User: The target is a DUF1871 domain-containing protein from Bacilli, possibly just one domain of it.

Target sequence: MNQMDNIEMNQKCVHLLEQWDPFSYGTDSYSTETADVVAALQNIDDPTTLAKVIQRVYEYSFEQWIPFEQCVAIAYKLIAVKFEAKCII

Starting minibinder, 65 residues: NPPLSAVEQHELFKDIRRMAFRIIRLAKAGDGEEALRLLREFFREFRDQRELVREVLKDAASKVQ

Predicted structure:
């Protein structure tokens, strides 16, 4: 994976997480959470493991738990973007 | 004191926002005594970030139902 593909992958994932807006706070309300999740995505290929990270990251910032099935759904979308980026090369 | 690194600023913001949401939720749930106790501690702990603390509290108040 070259530098440009990894940058594009990260941008797509940030966009997906911003649009997800799980608390309806507005798409610009999650800058630290999206960064933390995308960082974790670099080293996680298992959607269930990523979902747990997502749930904890958002709970830390907002002291509110997102239902786990929602975290799993967004985790699968992020893993799909990551897998697509790896397969281009 | 030297300027905070980007990583340190990221973690500081997360800590401030967590505390702000906790305080606002307590206040809106009617636990004003605990909310006030934490608010005093919040301003003491983060006295070097006073403007940020105010901004984040205002933001949390607009978001928590």
């Amino acid at each position: 994976m070259n530098q440009m593909d990894n940058i594009e992958m990260n941008q797509k994932c940030v966009h997906l997480l911003e649009q997800w807006d799980p608390f309806s706070y507005g798409t610009d309300s999650y800058s630290t959470e999206t960064a933390d999740v995308v960082a974790a995505l670099q080293n996680i290929d298992d959607p269930t493991t990523l979902a747990k990270v997502i749930q904890r990251v958002y709970e830390y910032s907002f002291e509110q738990w997102i239902p786990f099935e929602q975290c799993v759904a967004i985790a699968y979308k992020l893993i799909a973007v990551k897998f697509e980026a790896k397969c281009i090369i | 004191n030297p300027p905070l690194s980007a990583v340190e600023q990221h973690e500081l913001f997360k800590d401030i926002r967590r505390m702000a949401f906790r305080i606002i939720r307590l206040a809106k749930a009617g636990d004003g005594e605990e909310a006030l106790r934490l608010l005093r501690e919040f301003f003491r702990e983060f006295r070097d970030q006073r403007e940020l603390v105010r901004e984040v509290l205002k933001d949390a108040a607009s978001k928590v139902q």

Where does the binder sit?

Reply: On a mostly helical site that includes the target's T32, E33, D36, Y60 and F62, with Y25, S29 and E63 in loops. The surface mixes acidic and aromatic side chains. The binder meets it with helix 1, plus K63 from helix 3. All structures and binding outcomes here are computed, not measured. Each step modifies the baseline, the best design so far.

User: What do K14R and K63T do to the starting binder?

Reply: Predicted affinity falls. In the baseline, binder K14 forms a salt bridge with target D36 and packs against T32 and Y60, while binder K63 touches target Y25 and hydrogen-bonds to S29. Arginine keeps the charge in a bulkier shape, and threonine has less reach. The variant has no reliable placement, and either substitution could be responsible.

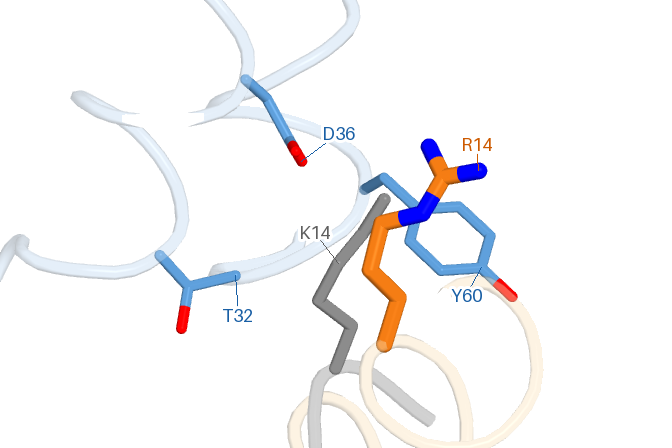
K14R beside target T32, D36 and Y60, with the old side chain gray, the new one orange and target residues blue. In every panel, a dashed line is a polar contact in that particular model; the text goes by what most predictions agree on, which may be fewer bonds.

User: What about F13A, R22A and R25G?

Reply: They are predicted to diminish binding greatly, leaving the pose uncertain. All strip away helix 1 side chains: F13 rests on target T32, R22 rests on target E63, and R25 hydrogen-bonds to target Y25, Q64 and the F62 backbone. Glycine may also loosen the helix.

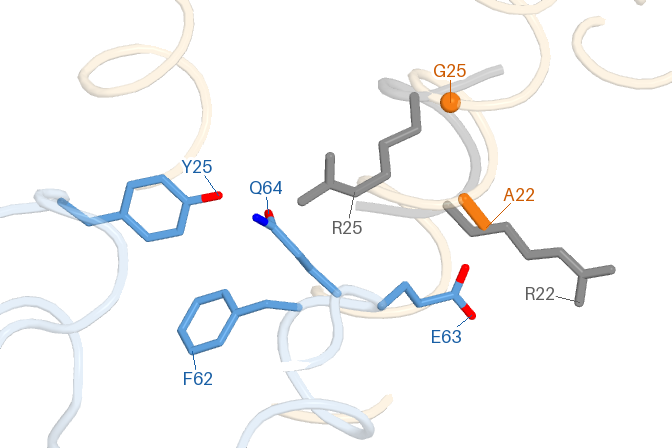
R25G and R22A overlaid on the baseline pose, near target Y25, F62, E63 and Q64.

User: And K14V with D15I?

Reply: Predicted affinity is lower. Binder V14 still packs against target T32 and Y60 but cannot form the salt bridge to D36. Binder D15 hydrogen-bonds to Y60, whereas isoleucine only grazes it. Losing these polar interactions probably explains the drop.

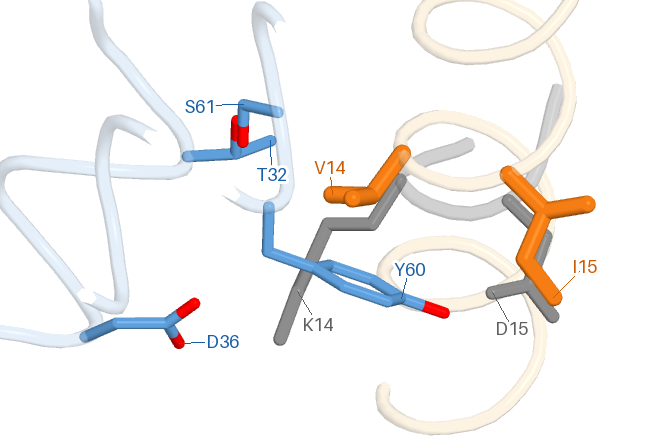
K14V and D15I with target T32, D36 and Y60.

User: How do R18M and F21W fare?

Reply: Predicted affinity falls sharply. Binder R18 forms salt bridges with target E59 and E63 and hydrogen-bonds to the Y60 backbone, which methionine cannot reproduce. Binder F21 lies against target Y25 and F62, where tryptophan may be too large. With no dependable pose, both explanations are tentative.

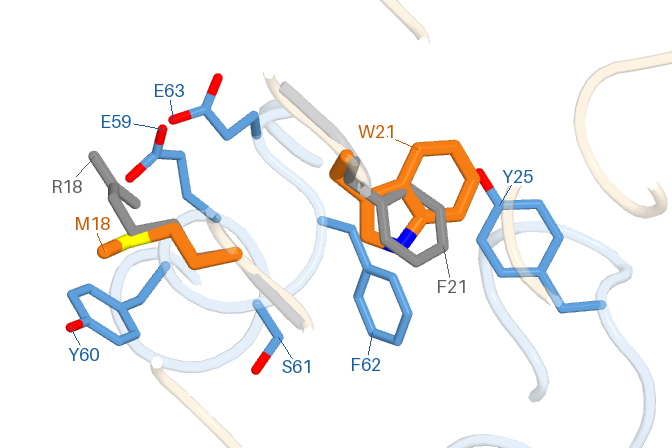
R18M and F21W overlaid on the baseline pose, near target Y25, E59, F62 and E63.

User: What happens with R17D and R18K?

Reply: Predicted affinity is much lower, and the binder finds no clear placement. Binder R17 pairs with target E33, hydrogen-bonds to T32 and packs on F62. Aspartate would bring a negative charge toward E33. Lysine at 18 stays positive but has fewer hydrogen-bond donors than arginine. Their separate effects are unknown.

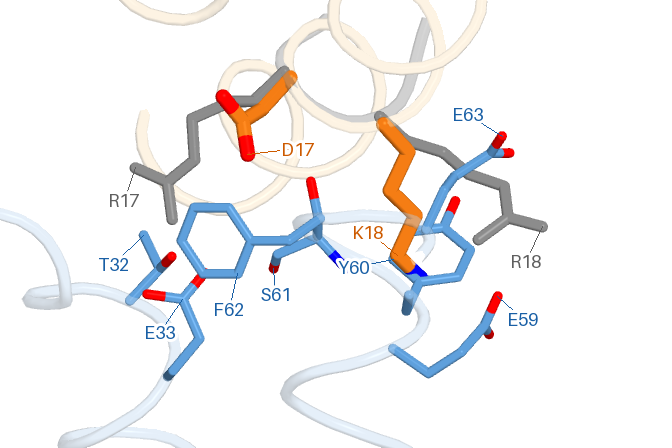
R18K and R17D overlaid on the baseline pose, near target T32, E33, E59 and E63.

User: Suppose the binder takes K14Y, R17Y and K63M.

Reply: That is predicted to diminish binding severely. All three positions lose a positive charge, including the partners of target D36 and E33, and methionine cannot replace lysine's hydrogen bond to target S29. Lost charge pairing is a plausible cause, though the modelled pose is unreliable.

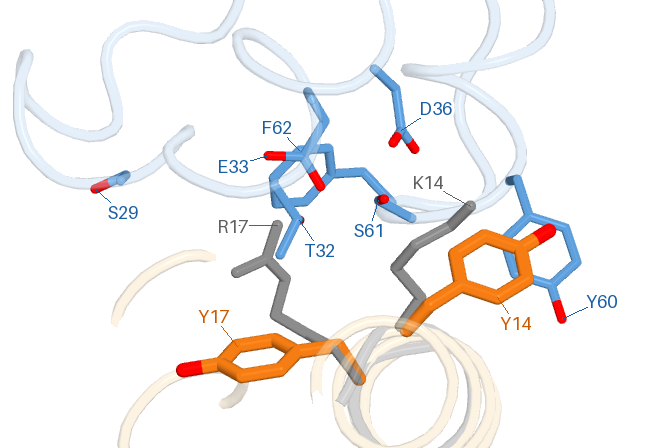
R17Y and K14Y overlaid on the baseline pose, near target T32, E33 and D36.

User: What does F21A do alone?

Reply: Predicted affinity falls steeply, and the pose becomes uncertain. Alanine removes the ring that sits against target Y25 and F62. Since nothing else changes, this nonpolar packing appears to be an anchor.

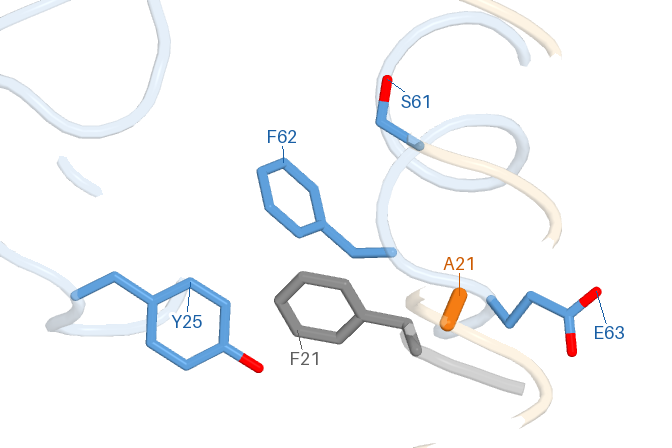
F21A overlaid on the baseline pose, near target Y25 and F62.

User: And K14Q alone?

Reply: Predicted affinity is far lower, with no trustworthy pose. Glutamine is polar but neutral, so it cannot form the salt bridge to target D36. That suggests the charge matters, although the contacts don't explain why the valine variant, also neutral here, suffers less.

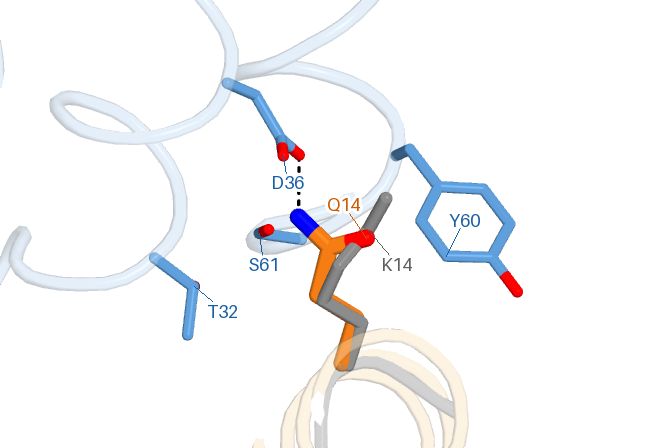
K14Q with target T32, D36 and Y60.

User: How about H10R with R22K?

Reply: The pair is predicted to diminish binding. Binder H10 packs on target T32 and hydrogen-bonds to D36, and binder R22 leans on target E63. Both replacements suit acidic partners in principle, yet no convincing pose emerges, so shape may matter as well as charge.

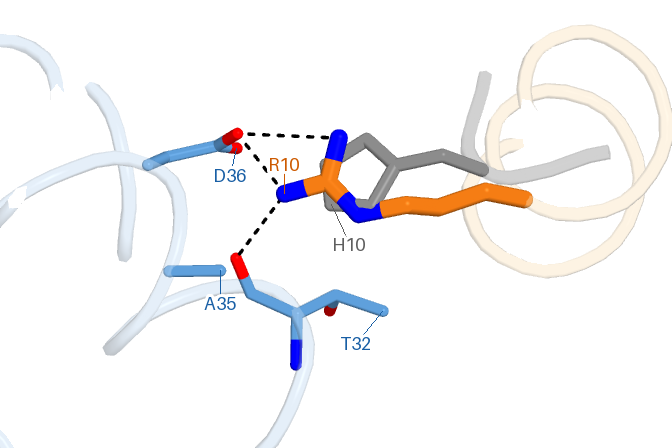
H10R with target T32, A35 and D36.

User: What comes of K14R, D15K and R54V?

Reply: Predicted affinity falls a long way, and the placement is unresolved. Arginine again alters the partner of target D36. D15K replaces the group hydrogen-bonding to target Y60 and adds a positive charge beside binder residues 14 and 18, which may repel it. R54, in binder helix 3, has no lasting target contact to lose. The baseline is still the starting design.

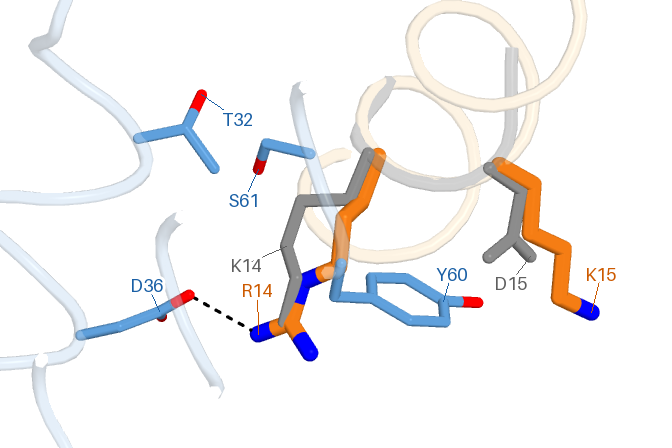
K14R and D15K with target T32, D36 and Y60.

User: What about R17K?

Reply: Predicted affinity rises greatly. Lysine preserves arginine's salt bridge to target E33, hydrogen bond to T32 and packing on F62. It also hydrogen-bonds to the target's S29 backbone and packs against S61. Its compact charged tip seems to fit this polar niche better. This variant becomes the baseline.

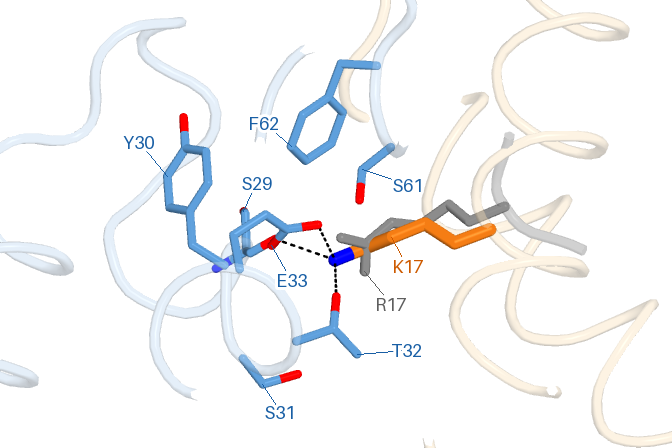
R17K with target S29, T32, E33, S61 and F62.

User: How do S5N, A20S and F42L compare with that?

Reply: Predicted affinity is higher, and all three carry forward. They lie in a binder loop, helix 1 and helix 2 respectively, and none steadily touches the target before or after. Elsewhere, binder R18 gains a hydrogen bond to the target's E59 backbone, while binder R25 loses its bond to Q64. A subtle repositioning of helix 1 is possible, but no single substitution can be credited.

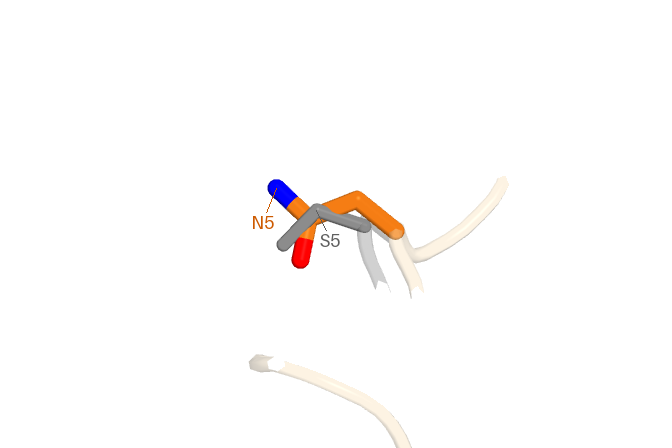
S5N, with no target residue near enough to show.

User: And Q9L with R50P?

Reply: Predicted affinity falls, so the baseline stays. Neither position, in binder helices 1 and 3, holds a target contact in either version. Proline can disrupt a helix, but the contacts themselves offer no explanation.

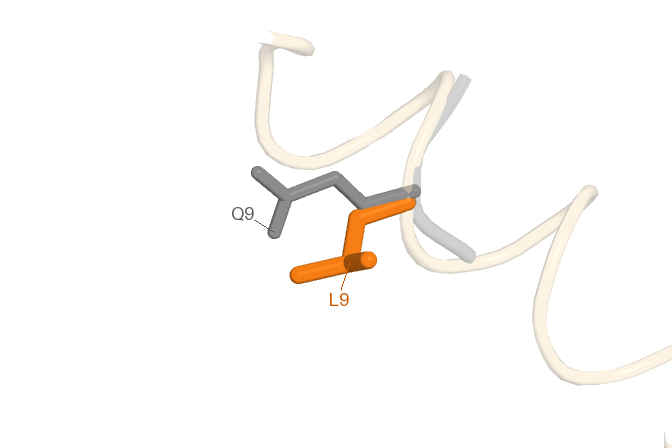
Q9L, with no target residue in range.

User: What does A27R do?

Reply: It is predicted to diminish binding substantially. Neither side chain at this helix 1 position engages the target, and binder R25 even regains its hydrogen bond to target Q64. The contacts don't account for the loss. A large charged residue might disturb the binder's own packing.

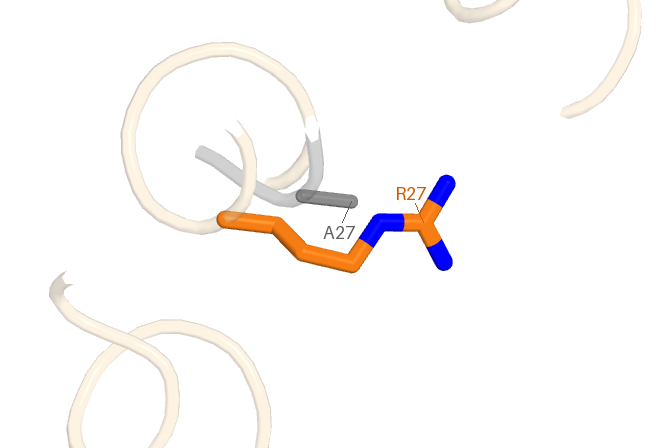
A27R, with no target residue nearby.

User: What about the binder's L36D?

Reply: Predicted affinity is lower. This helix 2 position stays off the interface, but exchanging leucine for a charge could unsettle the fold. Binder R18 loses its bond to the target's E59 backbone, and binder K63 stops packing on S29. Binder K14 gains packing on target D36 and R25 bonds to Q64, apparently without compensating.

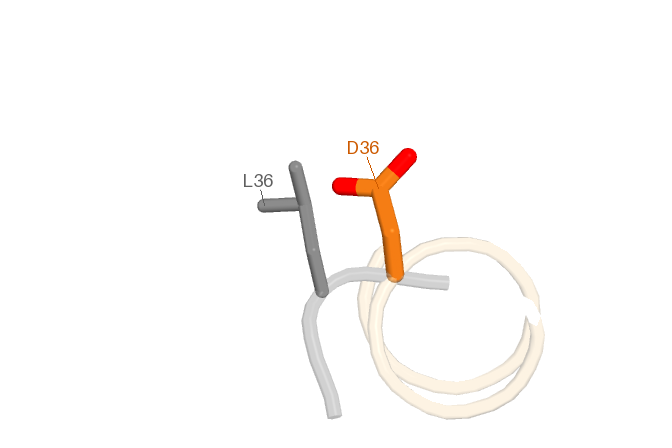
Binder L36D, with no target residue close enough to draw.

User: And D31E with V56A?

Reply: They are predicted to boost binding and join the baseline. Neither the loop position 31 nor the helix 3 position 56 contacts the target steadily. Binder R25 gains a salt bridge to target E63, which may help, although R18 loses its bond to the E59 backbone and binder E11 sits near the like-charged target D36. Any benefit is probably indirect.

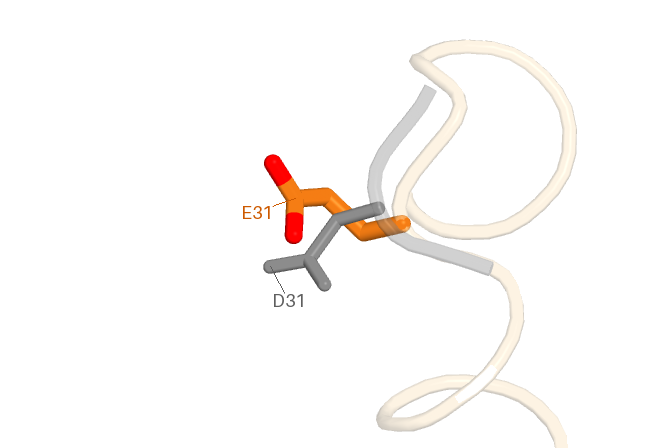
Binder D31E, with no target residue within drawing range.

User: Which design is best overall?

Reply: The one carrying S5N, R17K, A20S, D31E, F42L and V56A. Its predicted affinity is far higher than the starting design's, and its interface is modelled with confidence.

Final sequence: NPPLNAVEQHELFKDIKRMSFRIIRLAKAGEGEEALRLLRELFREFRDQRELVREALKDAASKVQ

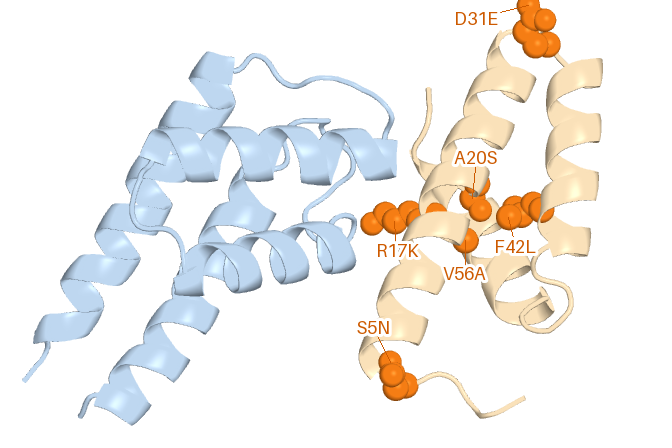
The final complex, with the target pale blue, the binder pale orange and side chains changed from the start as orange spheres.

User: So what does this target want from a binder?

Reply: The predictions favor a helix that offers positive side chains to the target's acids and a ring to its aromatic patch. The best-supported choices are binder K14 against target D36, K17 against E33 and the S29 backbone, and F21 against Y25 and F62.

In the final model, binder R18, R22 and R25 also pair with target E63, and binder K63 pairs with target D28. Binder H10 and F13 cover target T32, while D15 hydrogen-bonds to Y60. These look worth keeping, though they change only in combinations.

The predictions disfavor neutralizing position 14, shrinking position 21, or treating lysine and arginine as interchangeable. Away from the interface, modest substitutions can raise predicted affinity, but arginine at binder position 27 and aspartate at 36 are best avoided.